# Mutating an antibody Fv against ribosomal protein S10

The target was ribosomal protein S10 from Eustigmatales, possibly a single domain of it (residues written without a prefix): MTKKMYMRCQTHSKKNISKLYFLLKELTKKYNFVFYCVCLPKKIKKYTVLKSPNGDKKSKDQFEIRLYNFLIILLYNSNLLNNILKNILYFFKPNILVKISHTIK

Starting Fv (heavy chain H: and light chain L:, each numbered sequentially): VH: QVQLVQSGAEVKKPGASVKVSCKASGYTFTNYPINWVRQAPGQGLEWMGWINPDAGKTNYAQKVQGRVTMTADTSTSTAYMDLRSLRSDDTAVYYCARDNYRLGGGFPLVLDVWGQGTTVTVSS VL: DIVMTQTPLSLSVTPGQPASISCKSSQSLLNLNGRYFLYWYLQKPGQPPQLLIYEVSNRFSGVPDRFSGSGSGTDFTLKISRVEAEDVGIYYCMQSSPTLATFGQGTKVEIK

Folding the sequences together gives this model.
Amino acid sequence: MTKKMYMRCQTHSKKNISKLYFLLKELTKKYNFVFYCVCLPKKIKKYTVLKSPNGDKKSKDQFEIRLYNFLIILLYNSNLLNNILKNILYFFKPNILVKISHTIK
Amino acid sequence: QVQLVQSGAEVKKPGASVKVSCKASGYTFTNYPINWVRQAPGQGLEWMGWINPDAGKTNYAQKVQGRVTMTADTSTSTAYMDLRSLRSDDTAVYYCARDNYRLGGGFPLVLDVWGQGTTVTVSS
Amino acid sequence: DIVMTQTPLSLSVTPGQPASISCKSSQSLLNLNGRYFLYWYLQKPGQPPQLLIYEVSNRFSGVPDRFSGSGSGTDFTLKISRVEAEDVGIYYCMQSSPTLATFGQGTKVEIK
Repeated sequence: MTKKMYMRCQTHSKKNISKLYFLLKELTKKYNFVFYCVCLPKKIKKYTVLKSPNGDKKSKDQFEIRLYNFLIILLYNSNLLNNILKNILYFFKPNILVKISHTIK
Repeated sequence: QVQLVQSGAEVKKPGASVKVSCKASGYTFTNYPINWVRQAPGQGLEWMGWINPDAGKTNYAQKVQGRVTMTADTSTSTAYMDLRSLRSDDTAVYYCARDNYRLGGGFPLVLDVWGQGTTVTVSS
Repeated sequence: DIVMTQTPLSLSVTPGQPASISCKSSQSLLNLNGRYFLYWYLQKPGQPPQLLIYEVSNRFSGVPDRFSGSGSGTDFTLKISRVEAEDVGIYYCMQSSPTLATFGQGTKVEIK
């Protein structure tokens, strides 16, 4: 019986996405599953920080933080994959935040 | 208790083939890949490849690619390594070992249980 | 291909003295959060290899606490705080990916 899993992933670095993709590709050579990776809209947050402790309004820095979002869809037949994925995702914490579901939201 | 028991010693001539067996007990055979590692006399360990019994998937070291076939019989919980076109430098002790992916986060090849070894001697 | 180089290749130790074995990879091993896929095995005379240390520094079940592992990047070390007669054998480091493994050449440890 084929099972489906959705992994919603967020990271500050595209490099982490490539690492996870590489590892999943290697594991498809060893275990029975397939996966698909779909890029989702990224999230950008902007922050303003004053350069001076005295609060000079004209002395400011602006920062942005980019959150890269992607969806990994896995098709598999065995609960063995759940244990493997749990362990792999532990290696990526906290660099990739992962939310797992069995339904699309 | 987790255990791997291998077949007995073999003496072969160059050009022949050998098939070494590795019978697993004390765990669910299809849940863990089996690796093969050899050791020539007075030499270090050389990884040869693995088989995942669940899917029959294999991966072989480049040095033995084309000459080795690894198989598994899930009904008897037994892995096999068949090495063909034997040469004198294939003389070695051949080990099977279980890949316990559950250790250390489950990703890496972690060989936690080893068979007793099978001596293969290739001589004219 | 990753090459694993062990030094020394042979080590003669007075009982009760420390021993240190180095393992160096030809390129940085895969890691996240400082966890490297680097393992140590011991092959006692006449026995198959046995797992000693996994993921750099974690002792396998039943391994005495006189054994410790450390390292990162390309440089890894196994230390024995007080060598005992039962520690005689050949020590191998191994690196792995999900599909491939590579052993070092081995370090023979003897009691003098």

All structures and binding effects described here, however plausible, were computed rather than measured.

## H:W50D and L:T99G

With H:W50D and L:T99G, the modelled interface deteriorated. H:Trp50 in CDR-H2 had rested against the target's Lys30, while L:Thr99 in CDR-L3 had hydrogen-bonded to Glu26 and touched Lys29. The mutant could not be placed reliably, perhaps because it lacked both the ring and the hydroxyl.

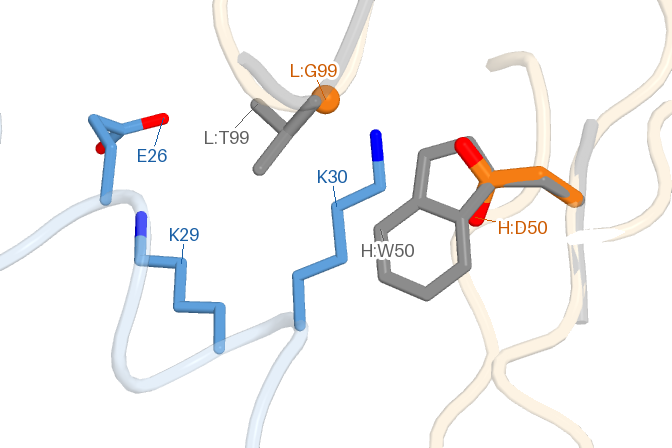
H:W50D and L:T99G on the earlier pose near Glu26, Lys29 and Lys30, with old side chains gray, new ones orange and target residues blue. Here and below, any dashes link polar atoms that lie close in one sampled model; the description keeps to bonds found in a majority of the models.

## H:K57N and L:L30Y

The pair H:K57N and L:L30Y also made the modelled interface deteriorate, leaving the pose uncertain. H:Lys57 in CDR-H2 had hydrogen-bonded to the backbones of Thr28 and Tyr31, which a shorter asparagine might not reach. L:Leu30 in CDR-L1 had made no consistent contact.

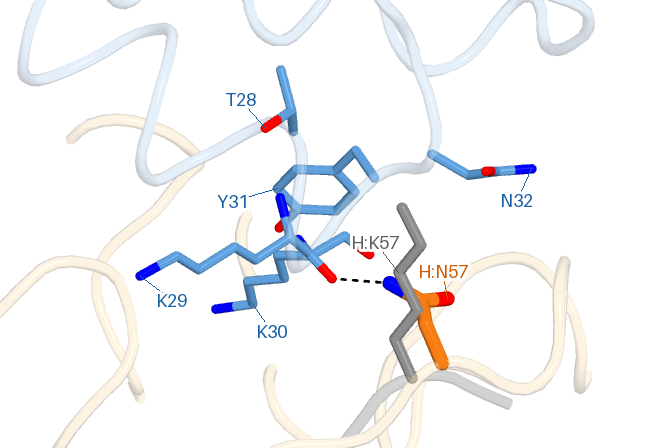
H:K57N beside target residues Thr28 to Asn32.

## L:F37T and L:E55G

The modelled interface deteriorated sharply under L:F37T and L:E55G. L:Phe37 in CDR-L1 and L:Glu55 in CDR-L2 had both lain against Phe91. No dependable pose emerged, but shrinking both probably left that hydrophobic ring poorly covered.

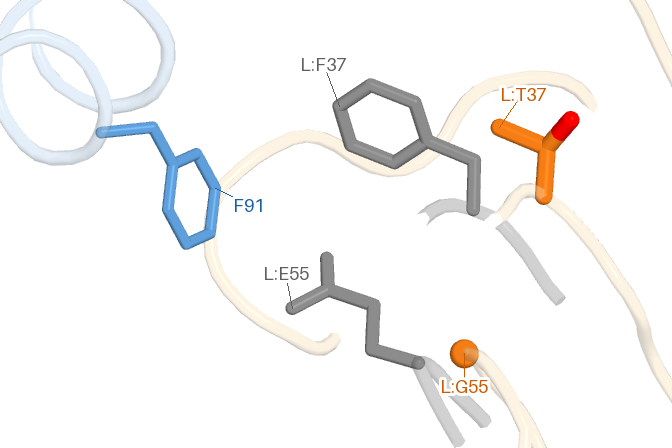
L:F37T and L:E55G beside Phe91.

## H:D99G and H:L109Y

A large deterioration of the modelled interface followed H:D99G and H:L109Y in CDR-H3. H:Asp99 had formed a salt bridge with Lys30, which H:Leu109 only grazed. The mutant had no trustworthy pose, plausibly because the lysine had lost its countercharge.

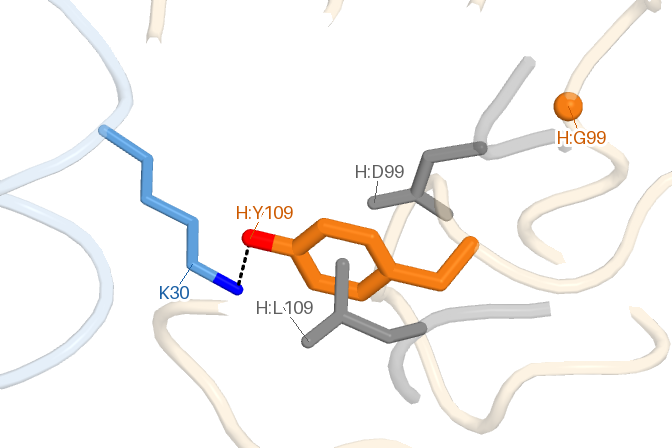
H:D99G and H:L109Y beside Lys30.

## H:A55S and H:L103Y

With H:A55S and H:L103Y, the modelled interface improved. H:Ala55 in CDR-H2 had merely brushed Asn32, whereas serine, small but equipped with a hydroxyl, hydrogen-bonded to the Lys30 backbone and nestled against Tyr31 and Asn32. Neither H:Leu103 nor H:Tyr103 in CDR-H3 held a lasting contact, and H:Phe107 lost touch with Phe91.

The new bond offered a likely explanation, although neither mutation was tested alone. Both were carried forward in the best design so far.

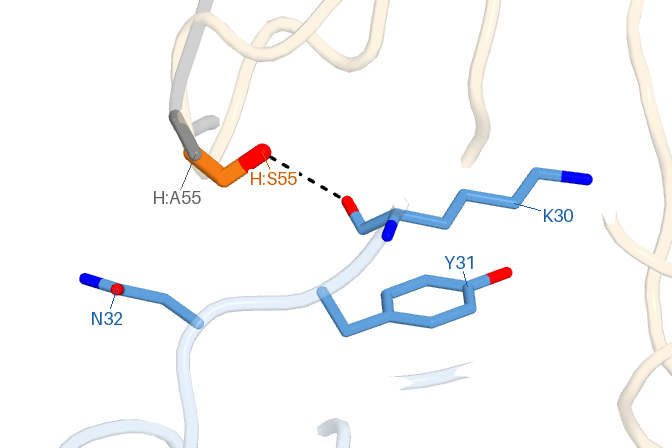
H:A55S beside Lys30, Tyr31 and Asn32.

## H:S55E and H:K57E

Introducing H:S55E and H:K57E made the modelled interface deteriorate severely, with no credible pose. Both original side chains had bonded to the target backbone between Thr28 and Tyr31. Backbone carbonyls need hydrogen-bond donors, which charged glutamates cannot supply, so nearby target lysines were probably little compensation.

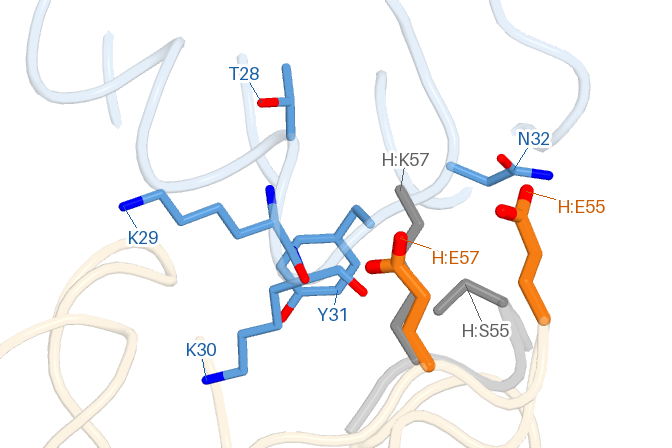
H:S55E and H:K57E on the earlier pose, beside Thr28 to Asn32.

## H:D54Y and H:D99N

The modelled interface deteriorated greatly with H:D54Y and H:D99N, and the pose was unresolved. H:Asp54 in CDR-H2 had only skimmed Ser78. Asparagine kept roughly the shape of H:Asp99 but not its charge, again suggesting that the Lys30 salt bridge mattered, though the bulky tyrosine may have contributed.

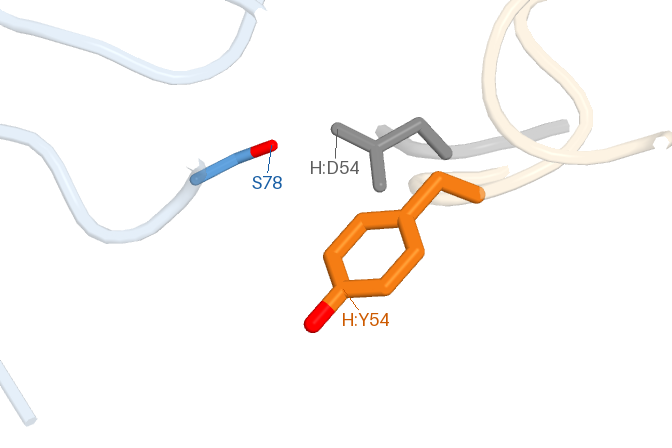
H:D54Y on the earlier pose, beside Ser78.

## H:F107Y and L:L30F

Combining H:F107Y and L:L30F left the modelled interface essentially unchanged. H:Phe107 in CDR-H3 had sat against Leu23, Leu27 and Ile88, of which tyrosine retained only Leu23. L:Phe30 met Phe22 just as L:Leu30 had by this stage, and L:Thr99 lost its bond to Glu26. These losses did not explain the level result, and neither mutation was kept.

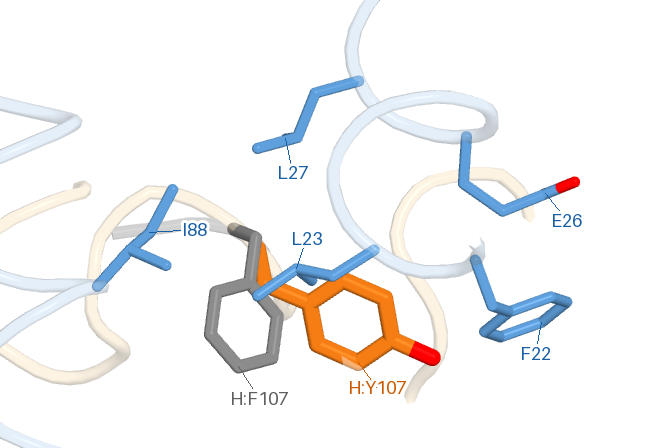
H:F107Y among Phe22, Leu23, Glu26, Leu27 and Ile88.

## H:S55W and H:G105E

Under H:S55W and H:G105E, the modelled interface deteriorated. Tryptophan preserved the serine's bond to the Lys30 backbone. In CDR-H3, H:Glu105 hydrogen-bonded to Tyr90 and leaned on Phe91, where glycine had made only glancing contacts.

However, H:Lys57 lost its bonds to Thr28 and Tyr31. The large indole may have displaced this neighbor, at a cost that the new contacts did not repay.

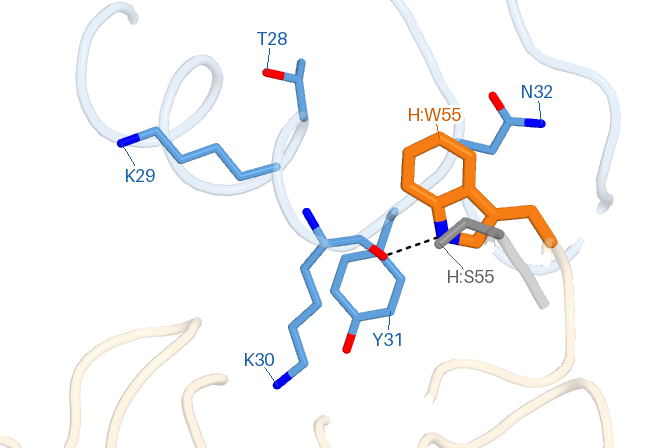
H:S55W beside Thr28 to Asn32.

## H:W50E and L:N33L

The mutations H:W50E and L:N33L caused the modelled interface to deteriorate. H:Glu50 replaced the tryptophan's packing against Lys30 with a salt bridge. In CDR-L1, L:Leu33 touched Leu23, Phe91 and Phe92 but gave up the asparagine's hydrogen bonds to Asn95 and the Phe91 backbone.

H:Ser55 also lost its bond to Lys30, and H:Lys57 its bond to Thr28. Extra charge and hydrophobic contact apparently could not make up for these polar links.

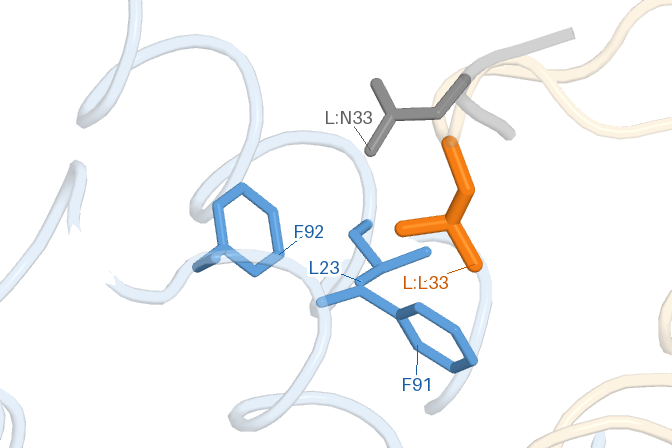
L:N33L beside Leu23, Phe91 and Phe92, with the old binder laid onto the new pose.

## H:R102Y and H:G106L

The modelled interface deteriorated when CDR-H3 received H:R102Y and H:G106L. H:Tyr102 brushed Asn87, as arginine had. H:Gly106 had lain lightly against Leu27, Ile84, Asn87 and Ile88, yet leucine found no stable contact there, and L:Thr99 slipped off Lys29. The loop may have needed glycine's compactness or flexibility.

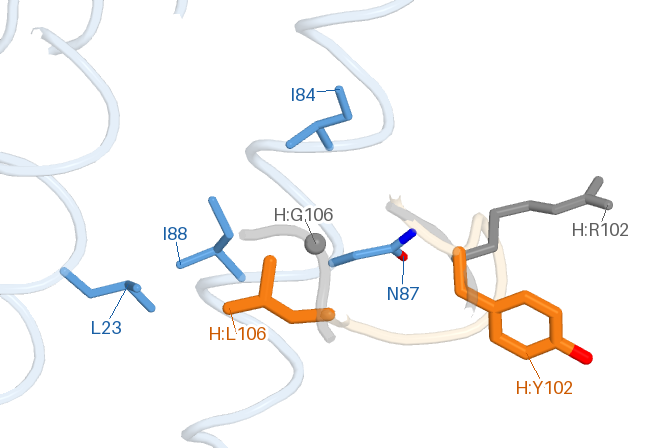
H:R102Y and H:G106L near Leu23, Ile84, Asn87 and Ile88.

## H:N52F and H:D54K

With H:N52F and H:D54K in CDR-H2, the modelled interface deteriorated drastically and no reliable pose remained. H:Asn52 had hydrogen-bonded to the Lys30 backbone, which a phenyl ring cannot do. Replacing H:Asp54, near Ser78, also brought positive charge toward a lysine-rich target. Either could have been responsible.

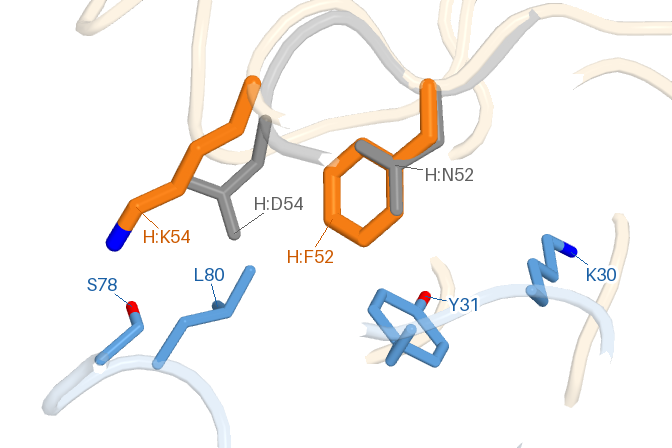
H:N52F and H:D54K on the earlier pose, near Lys30, Tyr31, Ser78 and Leu80.

## H:F107Y and L:N33S

Pairing H:F107Y with L:N33S led the modelled interface to deteriorate. This time tyrosine kept Leu23, Leu27 and Ile88 and added Phe91. L:Ser33 touched Phe92 but lost the asparagine's bonds to Phe91 and Asn95, while L:Thr99 let go of Glu26. Since H:F107Y had been tolerated in another pairing, the shortened serine was the likelier cause.

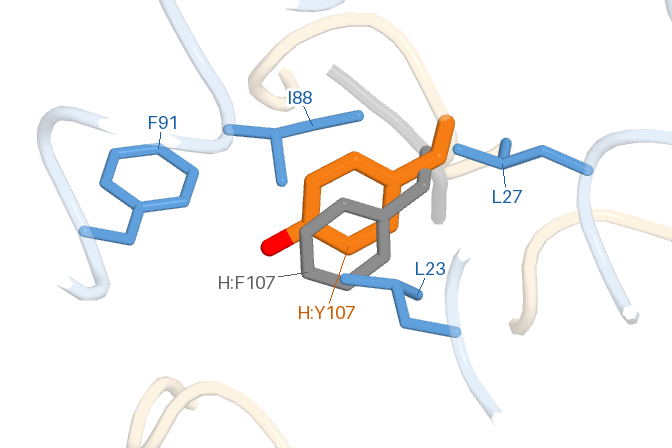
H:F107Y among Leu23, Leu27, Ile88 and Phe91.

## H:Y101F and L:N33F

The modelled interface deteriorated with H:Y101F and L:N33F as well. H:Phe101 in CDR-H3 retained the tyrosine's contacts with Leu80, Asn83 and Ile84. L:Phe33 spread across Lys19, Phe22, Leu23 and Phe92 without the asparagine's hydrogen bonds, and H:Ser55 lost its bond to Lys30. Every replacement of L:Asn33 had sacrificed those bonds, suggesting that its amide mattered more than bulk.

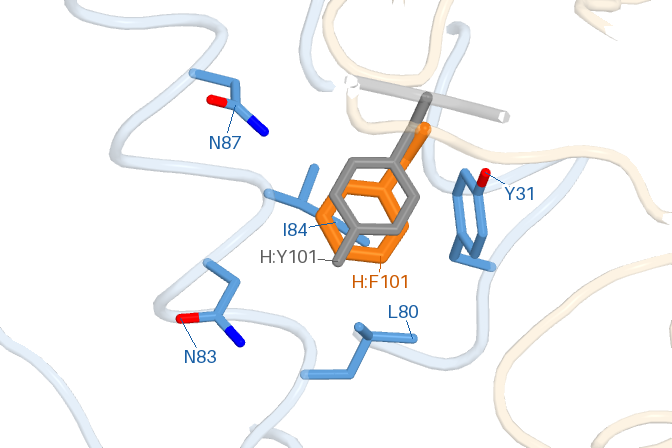
H:Y101F near Tyr31, Leu80, Asn83, Ile84 and Asn87.

## H:S55P and L:T99S

After H:S55P and L:T99S, the modelled interface deteriorated. Proline, which cannot donate a hydrogen bond, lost Lys30 and Tyr31 and touched only Asn32. L:Ser99 still bonded to Glu26 but, lacking threonine's methyl group, no longer met Lys29. Either loss might have accounted for the decline.

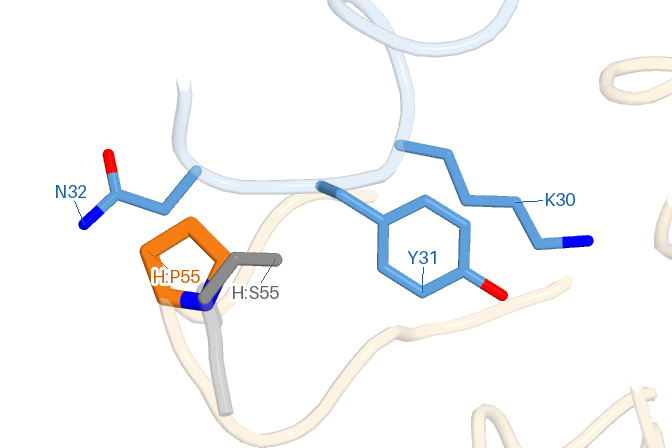
H:S55P beside Lys30, Tyr31 and Asn32.

## H:P108L and H:L109F

The modelled interface improved with H:P108L and H:L109F in CDR-H3. Neither new side chain held a consistent target contact; previously, only H:Leu109 had grazed Lys30. Elsewhere, the H:Gly106 backbone gained a hydrogen bond to Tyr31, H:Lys57 settled against Tyr31, and H:Phe107 traded Leu27 for Asn87. L:Leu32 lost Phe92, and L:Pro98 its backbone bond to Lys30.

The benefit was presumably indirect, perhaps through a reshaped loop. Both mutations joined the best design so far.

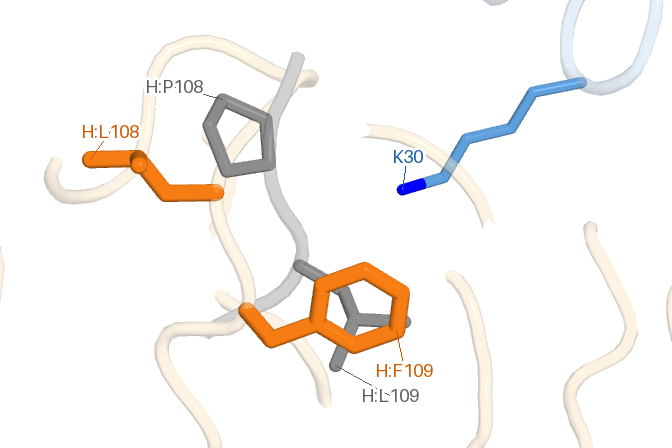
H:P108L and H:L109F near Lys30.

## H:R102S and H:G106R

Adding H:R102S and H:G106R made the modelled interface deteriorate. H:Ser102 skimmed Asn87, where arginine had lacked a lasting contact. The H:Arg106 backbone bonded to Asn87, in place of glycine's bond to Tyr31. Although L:Arg35 and L:Glu55 gained contacts with Tyr90 and Phe91 respectively, the result again hinted that a large side chain at H:106 disturbed the loop.

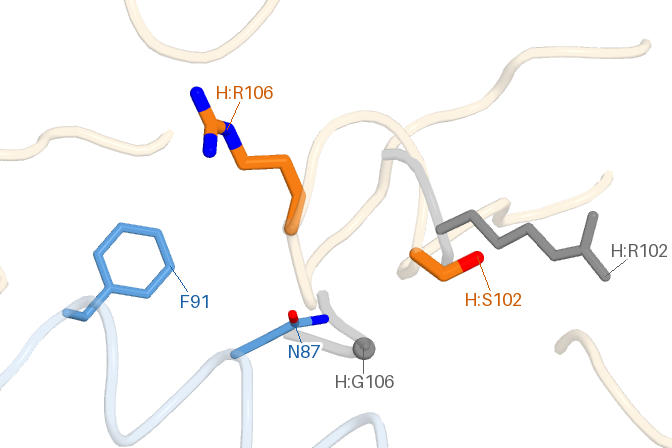
H:R102S and H:G106R near Asn87 and Phe91, with the old binder laid onto the new pose.

## The resulting design

The best design overall carried H:A55S, H:L103Y, H:P108L and H:L109F. Its modelled interface improved greatly over the start, though it was predicted with only moderate confidence.

Final sequence: VH: QVQLVQSGAEVKKPGASVKVSCKASGYTFTNYPINWVRQAPGQGLEWMGWINPDSGKTNYAQKVQGRVTMTADTSTSTAYMDLRSLRSDDTAVYYCARDNYRYGGGFLFVLDVWGQGTTVTVSS VL: DIVMTQTPLSLSVTPGQPASISCKSSQSLLNLNGRYFLYWYLQKPGQPPQLLIYEVSNRFSGVPDRFSGSGSGTDFTLKISRVEAEDVGIYYCMQSSPTLATFGQGTKVEIK

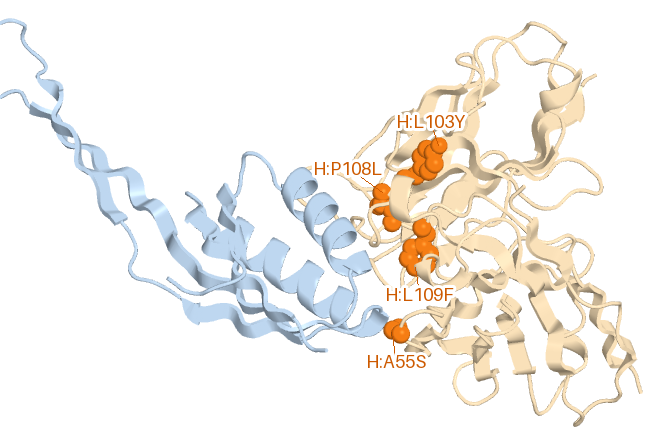
The final complex, with the target pale blue, the binder pale orange and side chains that differ from the start as orange spheres.

## What the predictions favored

Because mutations came in pairs, preferences at single positions remained inferences. Around Lys30, the predictions favored an acidic H:Asp99 for the salt bridge and an aromatic H:Trp50 for packing. The backbone from Thr28 to Tyr31 suited hydrogen-bond donors: H:Asn52, a small H:Ser55 and a long H:Lys57.

The target's hydrophobic surface favored aromatic cover, with H:Tyr101 on Leu80 and Ile84, H:Phe107 on Leu23, Ile88 and Phe91, and L:Phe37 on Phe91. Beside these, an amide at L:33 served Asn95 and the Phe91 backbone, and L:Thr99 supplied a hydroxyl for Glu26. CDR-H3 fared best with glycines at H:105 and H:106 and hydrophobic residues at H:108 and H:109.

The predictions argued against neutralizing H:Asp99, placing acids at H:50, H:55 or H:57, enlarging H:Gly106, stripping side chains from around Phe91, and trading established hydrogen bonds for more hydrophobic contact.